# Changing a minibinder against a Brucellaceae DUF3168 protein

The target was a DUF3168 domain-containing protein from Brucellaceae.

Target sequence: MNGAALVLQKAILAWLQAAPLLMEKLHGQGIYDNVPPHAAFPYISFGQSQIYAWDTDSGTGEEHNLVLHIWARSNGRRQVLELMMLVEGLMEALASSQQKPDIGGYHLVNLTLQSSQTRNDDLRDGYNGQLRYRAVTEKIEGA

Starting binder sequence: DDDADLELLSYRIAPRKLKGKRYTLIIFYYRKGKNIIKITDYYDADTGKYVKRVKRTLRLKKR

Computed backbone of the complex, before any changes:
Amino acid sequence: MNGAALVLQKAILAWLQAAPLLMEKLHGQGIYDNVPPHAAFPYISFGQSQIYAWDTDSGTGEEHNLVLHIWARSNGRRQVLELMMLVEGLMEALASSQQKPDIGGYHLVNLTLQSSQTRNDDLRDGYNGQLRYRAVTEKIEGA
Amino acid sequence: DDDADLELLSYRIAPRKLKGKRYTLIIFYYRKGKNIIKITDYYDADTGKYVKRVKRTLRLKKR
Repeated sequence: MNGAALVLQKAILAWLQAAPLLMEKLHGQGIYDNVPPHAAFPYISFGQSQIYAWDTDSGTGEEHNLVLHIWARSNGRRQVLELMMLVEGLMEALASSQQKPDIGGYHLVNLTLQSSQTRNDDLRDGYNGQLRYRAVTEKIEGA
Repeated sequence: DDDADLELLSYRIAPRKLKGKRYTLIIFYYRKGKNIIKITDYYDADTGKYVKRVKRTLRLKKR
């Protein structure tokens, strides 16, 4: 994982963890980069991300395609949809801020929801929500 | 070439020191098709006076 991807993931994690209603619905924890073997439902995890280089006059920019997964079992579809609505709202608040703070030496240029979808997951005996985002970051010079 | 109608995606304000002179930059990022237009306005950090504007294009790196 390159440096821009790491700092973006950490920033999103911190942003979501700072939301009291979301954390209440997750029972005070349950947003994972690496899902523990006995993670209790519901939880949120980061899915696979893809990083593409952008040419800038400063020399470093990246496009990120990243996924947030929301997992639930009890009241599966409804619970996933409710959590997805909360997460979408929080991510939109981050995305719509035109003056964005430094996210560990990178500027978040843009963040856009690309798709949202739900599915049953027979393997986990649960229900999954997927939120796919496209983001662009640029390294901050002289920072 | 009509950048005035482009969608503003984000901006930031940053200090910059070049050759001993201090500036305040306001840096705007606009969507232009598949690309992003970065416009940097330079202000003298001591007087606040506008100095210059620099325009750059950010694009997906091929290959």

All structures and effects on binding described here were predicted by computation, and none was measured.

## Round 1: L58M and P60's predecessor, L60P

Together, L58M and L60P raised predicted affinity. Both positions lay in the binder's fourth strand, against the target's Trp54. Met58 kept the leucine's packing on target Trp54 and Thr56 and also reached Glu138, perhaps because methionine is longer and unbranched. Pro60 still rested on Trp54, and binder Arg63 gained packing against target Tyr52. Neither change was tested alone, and both were carried forward as the parent sequence.

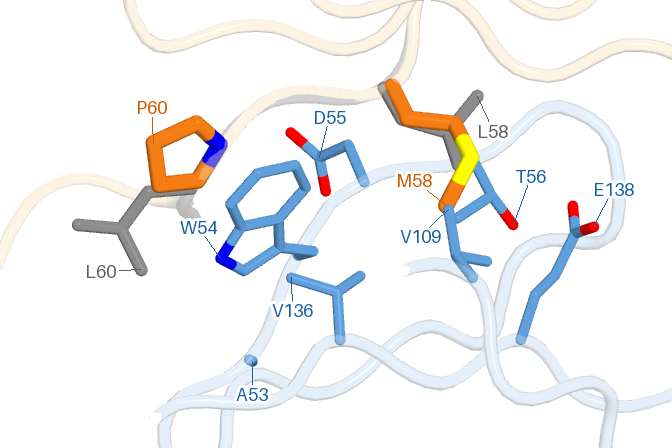
L58M and L60P near target Trp54, Thr56 and Glu138, with old side chains in gray, new ones in orange and target residues in blue. Dashes in these pictures mark polar contacts in a single prediction; the description keeps to bonds found in a majority of the models.

## Round 2: L9G and R16G

With L9G and R16G, the modelled interaction got weaker than in the parent sequence. In the first strand, Gly9 kept a backbone hydrogen bond to target Lys100 but lost the leucine's packing on Asn110, while Gly16 gave up a glancing contact with target Glu141. Binder Lys61 also lost its salt bridge to target Asp55. Glycine tends to destabilize strands, which may have added to the cost.

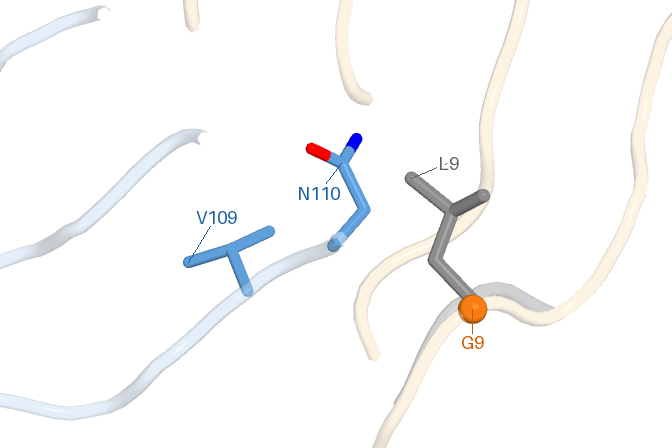
L9G beside target Val109 and Asn110.

## Round 3: R16K and M58V

The pair R16K and M58V brought a predicted loss. Val58 still lay against target Trp54 and Thr56, but this shorter side chain did not extend to Glu138. Lys16 made no lasting contact where arginine had brushed target Glu141. Reduced packing at position 58 was a plausible cause, although the two effects could not be separated.

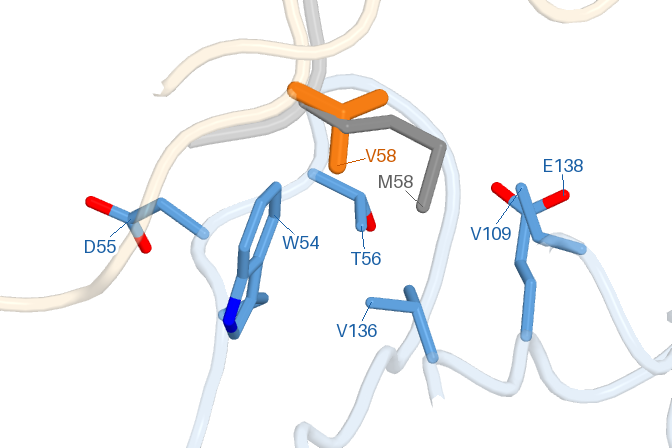
M58V among target Trp54, Thr56 and Glu138.

## Round 4: Y29F, M58L and K61R

Predicted binding was reduced by Y29F, M58L and K61R. Lacking a hydroxyl, Phe29 in the second strand packed against target Glu138 instead of hydrogen-bonding to it. Leu58 lost contact with the same glutamate, and binder Lys38 lost its salt bridge to target Asp57. Arg61 preserved the lysine's contacts with target Ala53 and Asp55, making the changes around Glu138 the likelier explanation.

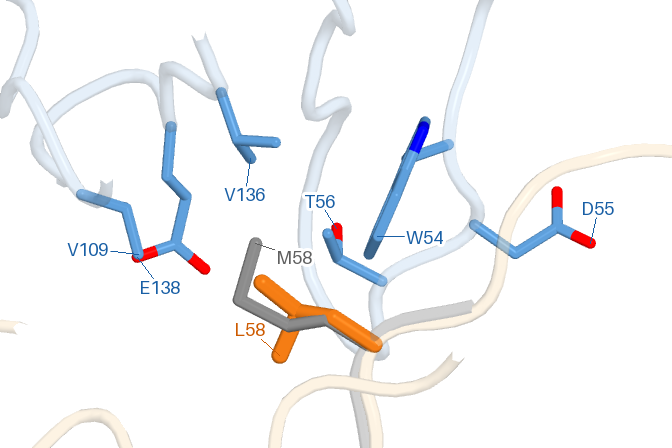
M58L with target Trp54, Thr56 and Glu138.

## Round 5: R63Q

R63Q left predicted binding essentially unchanged. The binder's last residue had packed against target Tyr52 and formed a salt bridge with target Glu63, and glutamine did neither. Elsewhere, binder Lys38 and Lys61 each lost a salt bridge, while Arg59 gained one with target Asp57. The terminal contacts appeared to matter little, as is common at a flexible chain end, and the parent sequence was retained.

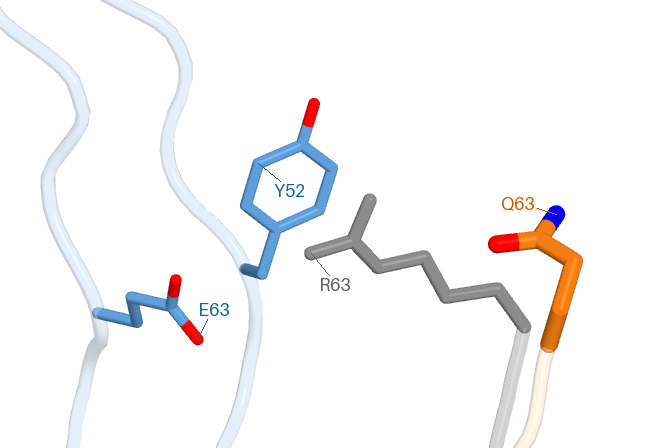
R63Q next to target Tyr52 and Glu63.

## Round 6: M58Q and P60Y

Predicted affinity fell sharply with M58Q and P60Y. The variant could not be placed reliably on the target, so its contacts were unknown. In the parent sequence, Met58 and Pro60 both lay on target Trp54. A polar amide at one position and a bulky ring at the other may have spoiled that nonpolar fit.

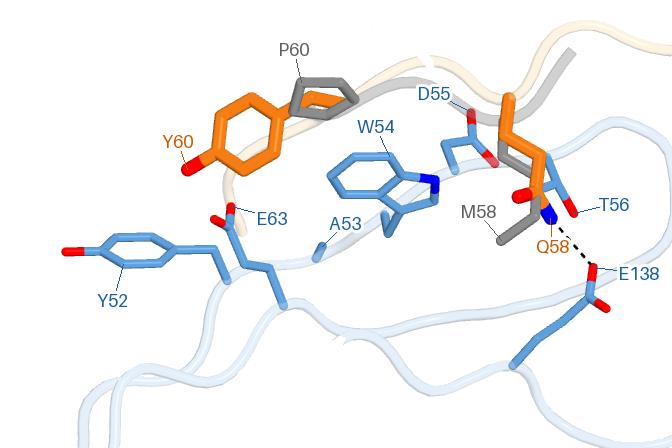
M58Q and P60Y with target Tyr52, Trp54 and Thr56.

## Round 7: K61Y

After K61Y, the modelled interaction was about as strong as before. This loop residue lost its salt bridge with target Asp55, but kept its packing on Ala53 and Asp55 and its backbone hydrogen bond to Ala53. Main-chain pairing needs no particular side chain, which may explain why the charge was dispensable here. The change was not kept.

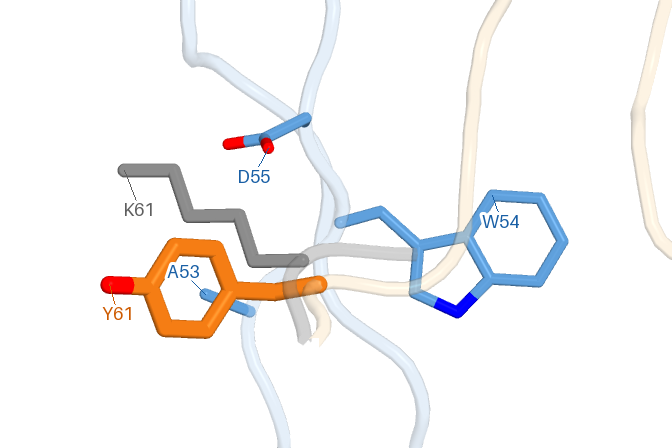
K61Y alongside target Ala53, Trp54 and Asp55.

## Round 8: T57N and M58N

A large predicted loss followed T57N and M58N, and no dependable model of the complex emerged. Binder Thr57 had only grazed target Asp55, whereas Met58 had packed against target Trp54, Thr56 and Glu138. As in round 6, an amide at position 58 may have been a poor partner for the tryptophan. Asparagine also favors strands less than threonine does.

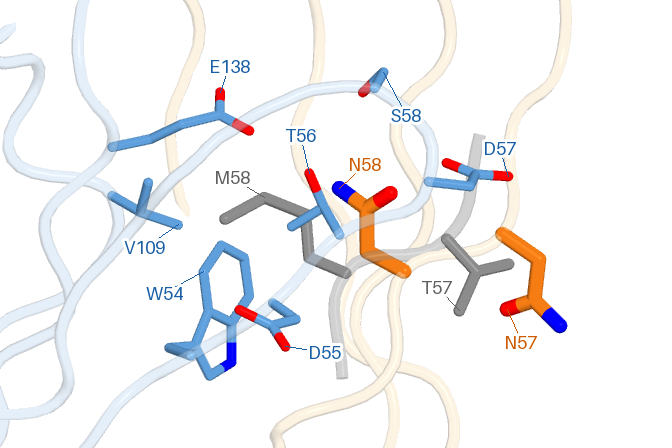
T57N and M58N with target Trp54, Asp55, Thr56 and Glu138.

## Round 9: K38Y, R59W and R63K

The combination of K38Y, R59W and R63K made no clear difference to predicted affinity. In the third strand, Tyr38 exchanged salt bridges with target Asp57 and Glu138 for packing on target Thr56 and hydrogen bonds to target Ser58. Trp59 lay along target Asp55 to Asp57, and binder Thr57 gained backbone pairing with Asp57. Lys63 made no steady contact, and binder Met58 no longer reached Glu138. Gains and losses may have cancelled, and the parent sequence stayed.

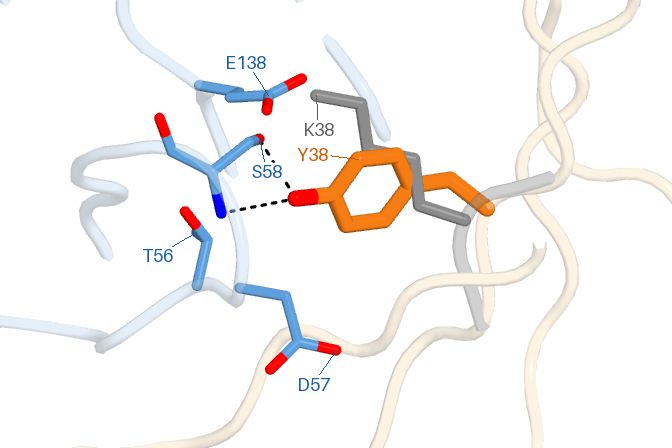
K38Y near target Thr56, Asp57, Ser58 and Glu138.

## Round 10: P15R, M58L and P60L

P15R, M58L and P60L weakened the modelled interaction. Arg15 only brushed target Ala143, and the other two changes reversed round 1. Leu58 lost contact with target Glu138, and although Leu60 touched target Tyr52 as well as Trp54, binder Arg63 stopped packing on Tyr52. The result supported Met58 and Pro60 as a pair without distinguishing between them.

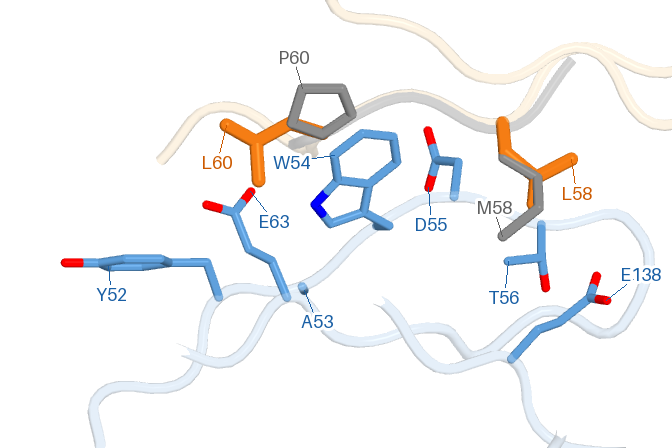
M58L and P60L beside target Tyr52, Trp54 and Glu138.

## Round 11: R16E

Predicted binding held roughly steady with R16E. Arg16 had made only marginal contact with target Glu141, and the glutamate made no stable contact, so reversing the charge probably cost little. Binder Lys38 lost its salt bridge to target Asp57, as it had in rounds 5 and 7, again with no evident penalty. The change was not carried forward.

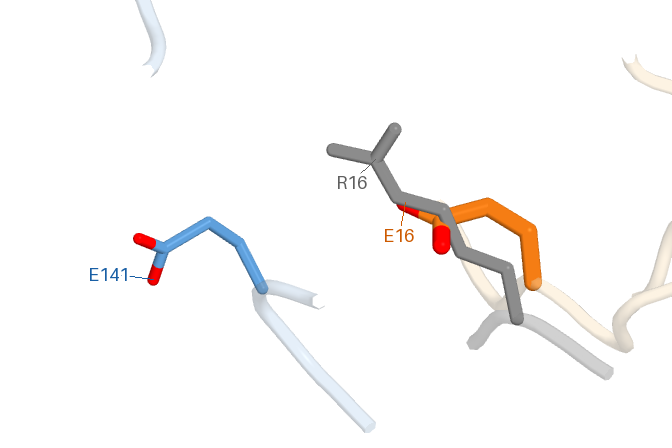
R16E near target Glu141.

## Round 12: I36M, T57N and K61N

With I36M, T57N and K61N, predicted affinity fell steeply. The contacts did not explain so large a drop. Met36 packed against target Trp54, Val109 and Val136 just as isoleucine had, and Asn61 replaced the salt bridge to target Asp55 with a hydrogen bond. Binder Asn57 even gained a backbone hydrogen bond to target Asp57. Possibly the sheet suffered from losing isoleucine and threonine, whose branching near the backbone favors strands.

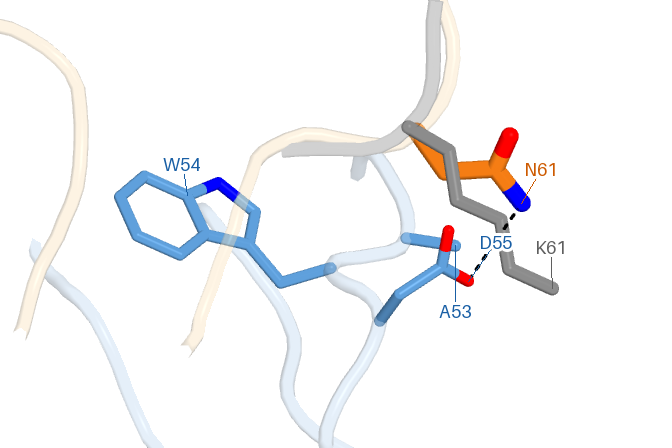
K61N with target Ala53, Trp54 and Asp55.

## Round 13: R56S

R56S improved predicted binding. In the fourth strand, arginine had packed against target Asp57 without forming a salt bridge. Serine kept the contact and added a hydrogen bond, while binder Met58 gained packing on target Val109. A short hydroxyl group apparently met this aspartate better than a long, oppositely charged side chain did. Ser56 entered the parent sequence.

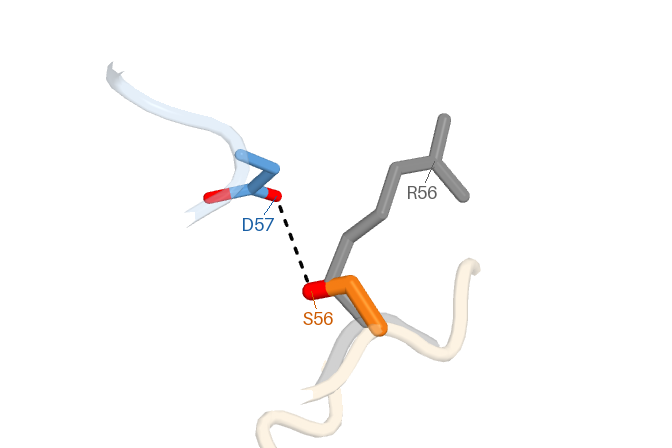
R56S beside target Asp57.

## Round 14: R12Y, R16K and R31N

The modelled interaction got stronger with R12Y, R16K and R31N. Tyr12 gave up a salt bridge to target Glu138 but stayed against His107, added packing on Ile140 and hydrogen-bonded to the backbone of Glu141. That target glutamate also gained a salt bridge with binder Lys16 and packing from binder Leu25. Asn31 lost only a faint contact with target Asn110. Closer engagement around Ile140 and Glu141 probably helped, though no single change could be credited. All three joined the parent sequence.

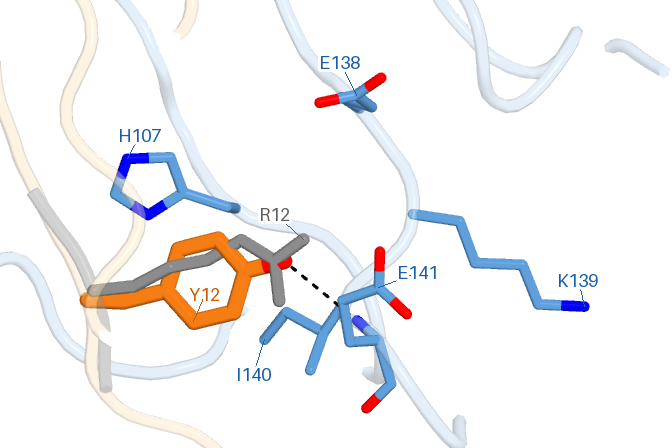
R12Y among target His107, Glu138, Ile140 and Glu141.

## Round 15: S10F

S10F caused a large predicted loss. In the first strand, Ser10 had hydrogen-bonded to target His107 and the backbone of Val109. Phenylalanine could make neither bond and lay against target Lys100 instead. The binder shifted, separating its Leu9 from target Asn110 and costing its Tyr12 the packing on Ile140 and the bond to Glu141. The site seemed to need a small polar side chain.

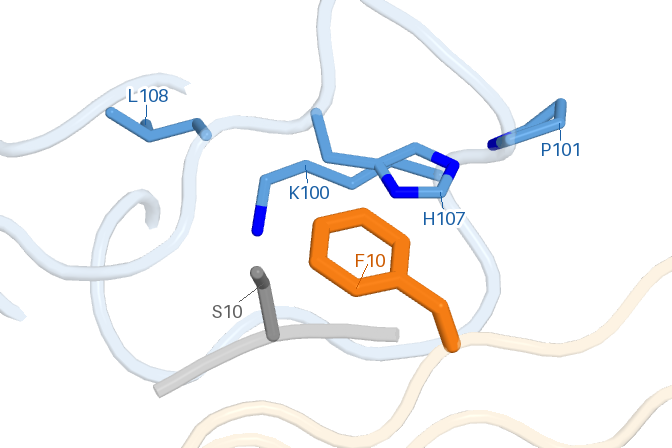
S10F near target Lys100 and His107, with the old binder laid onto the new pose.

## Round 16: S10M and I36E

Predicted binding was greatly reduced by S10M and I36E, and the binder's position on the target became uncertain. Methionine lacked the hydroxyl that Ser10 had offered to target His107 and Val109. Glutamate put a charge where Ile36 had met the nonpolar patch of target Trp54, Val109 and Val136. Either change could have been responsible.

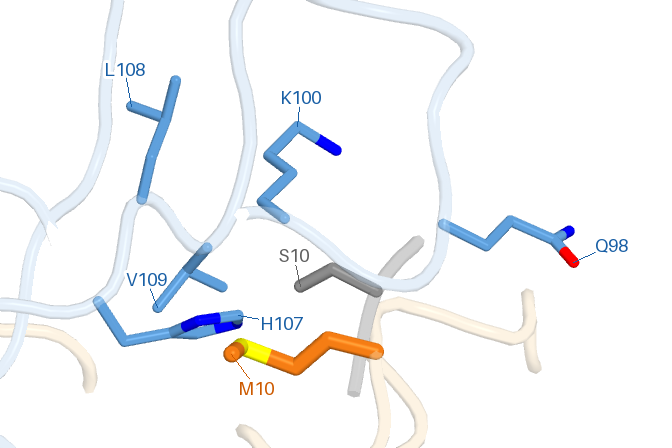
S10M near target His107 and Val109, with the variant laid onto the earlier design's pose.

## Round 17: R59F

R59F made the modelled interaction much weaker. Phe59 kept the backbone hydrogen bond to target Asp55 and added packing there. Binder Lys38, however, left target Asp57 and formed a salt bridge with Glu141, and binder Lys61 lost contact with target Trp54. Removing a positive charge near two target aspartates may have hurt, but the contacts did not clearly account for the size of the effect.

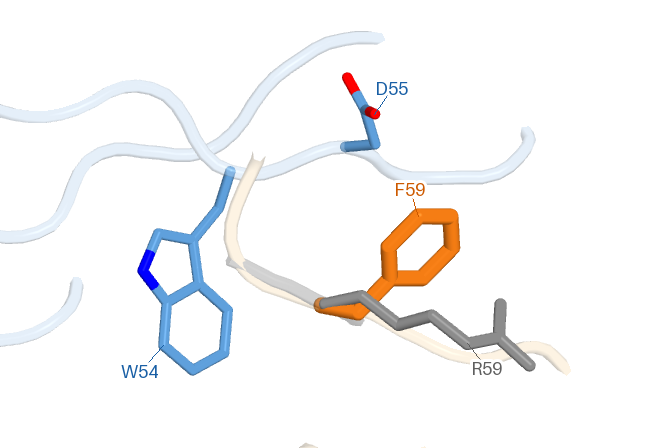
R59F next to target Trp54 and Asp55.

## Round 18: R59Y

Predicted affinity fell with R59Y, though less than with phenylalanine. Tyr59 likewise kept the backbone bond and packed on target Asp55, while binder Lys38 and Lys61 lost packing on target Asp57 and Trp54, respectively. The more polar ring may have suited this acidic stretch somewhat better. Tryptophan had been tolerated in round 9, amid other changes and in an earlier parent sequence, so the cost of replacing Arg59 probably depended on context.

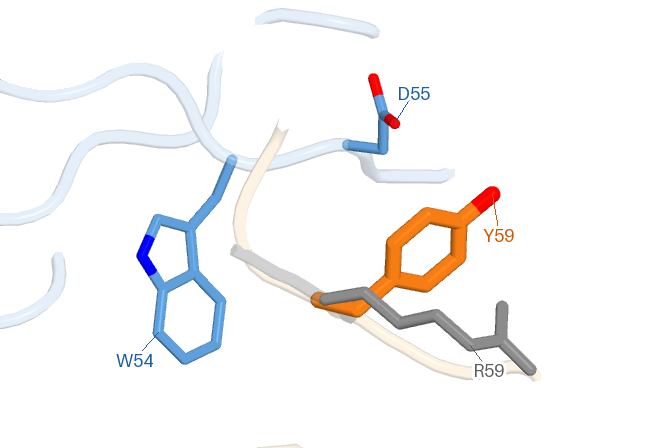
R59Y beside target Trp54 and Asp55.

## Round 19: K38H, S56K and P60F

K38H, S56K and P60F together gave a large predicted loss. His38 kept only a hydrogen bond to target Glu138 in place of salt bridges to Asp57 and Glu138. Lys56 lost the serine's hydrogen bond to target Asp57. Phe60 still packed on target Trp54, but binder Lys61 no longer did. Poorer pairing with the acidic residues and extra bulk beside the tryptophan could both have contributed.

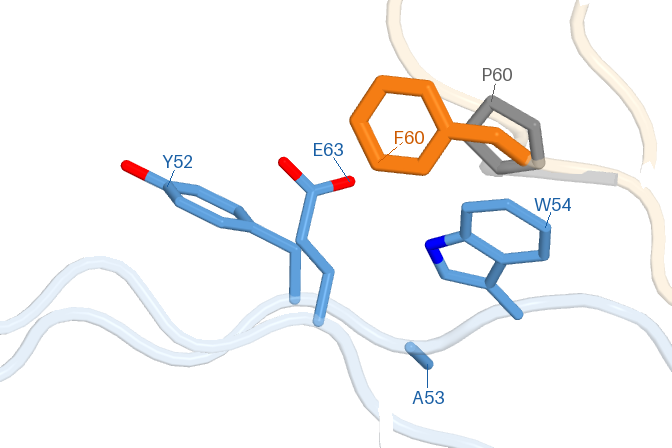
P60F with target Tyr52, Ala53, Trp54 and Glu63.

## The final design and what the target wants

The best design came from round 14 and carried R12Y, R16K, R31N, R56S, L58M and L60P. Its predicted binding was much improved over the start, and its interface was modelled with confidence.

Final binder sequence: DDDADLELLSYYIAPKKLKGKRYTLIIFYYNKGKNIIKITDYYDADTGKYVKRVKSTMRPKKR

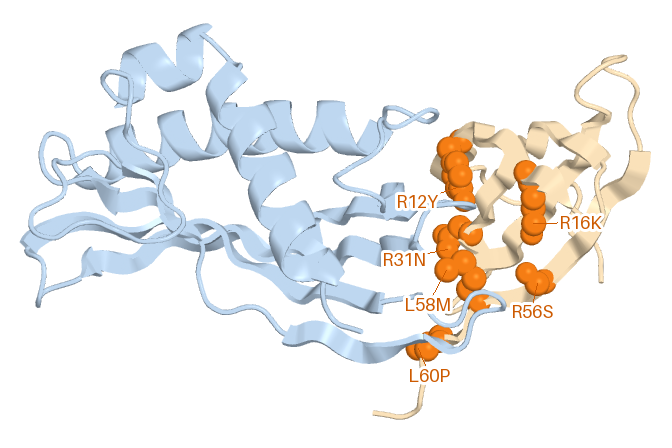
The whole final complex, with the target in pale blue, the binder in pale orange and side chains that differ from the start as orange spheres.

The predictions favored nonpolar side chains around target Trp54, supplied by binder Ile36, Met58 and Pro60, with Ile36 also covering target Val109 and Val136. Alongside them, the backbones of binder residues 59 and 61 paired with target Asp55 and Ala53. Every variant that replaced Met58 had lower predicted affinity, although each carried other changes too.

Around target His107, the favored arrangement was a small hydrogen-bonding serine at binder position 10 and tyrosines at 12 and 29, which combined ring packing with hydrogen bonds. Binder Tyr11 held target Gln98 and Gln99 but was never varied. On the acidic surface, the predictions preferred serine to arginine at binder position 56, and arginine to phenylalanine or tyrosine at 59. Salt bridges from binder positions 61 and 63 appeared optional.

The predictions argued most directly against bulk at binder position 10 and a lone aromatic replacement of Arg59. Evidence from combined changes also suggested avoiding polar amides at 58, a charge at 36, aromatic rings at 60, and glycine or asparagine in the first and fourth strands, respectively, where the binder paired with the target's backbone.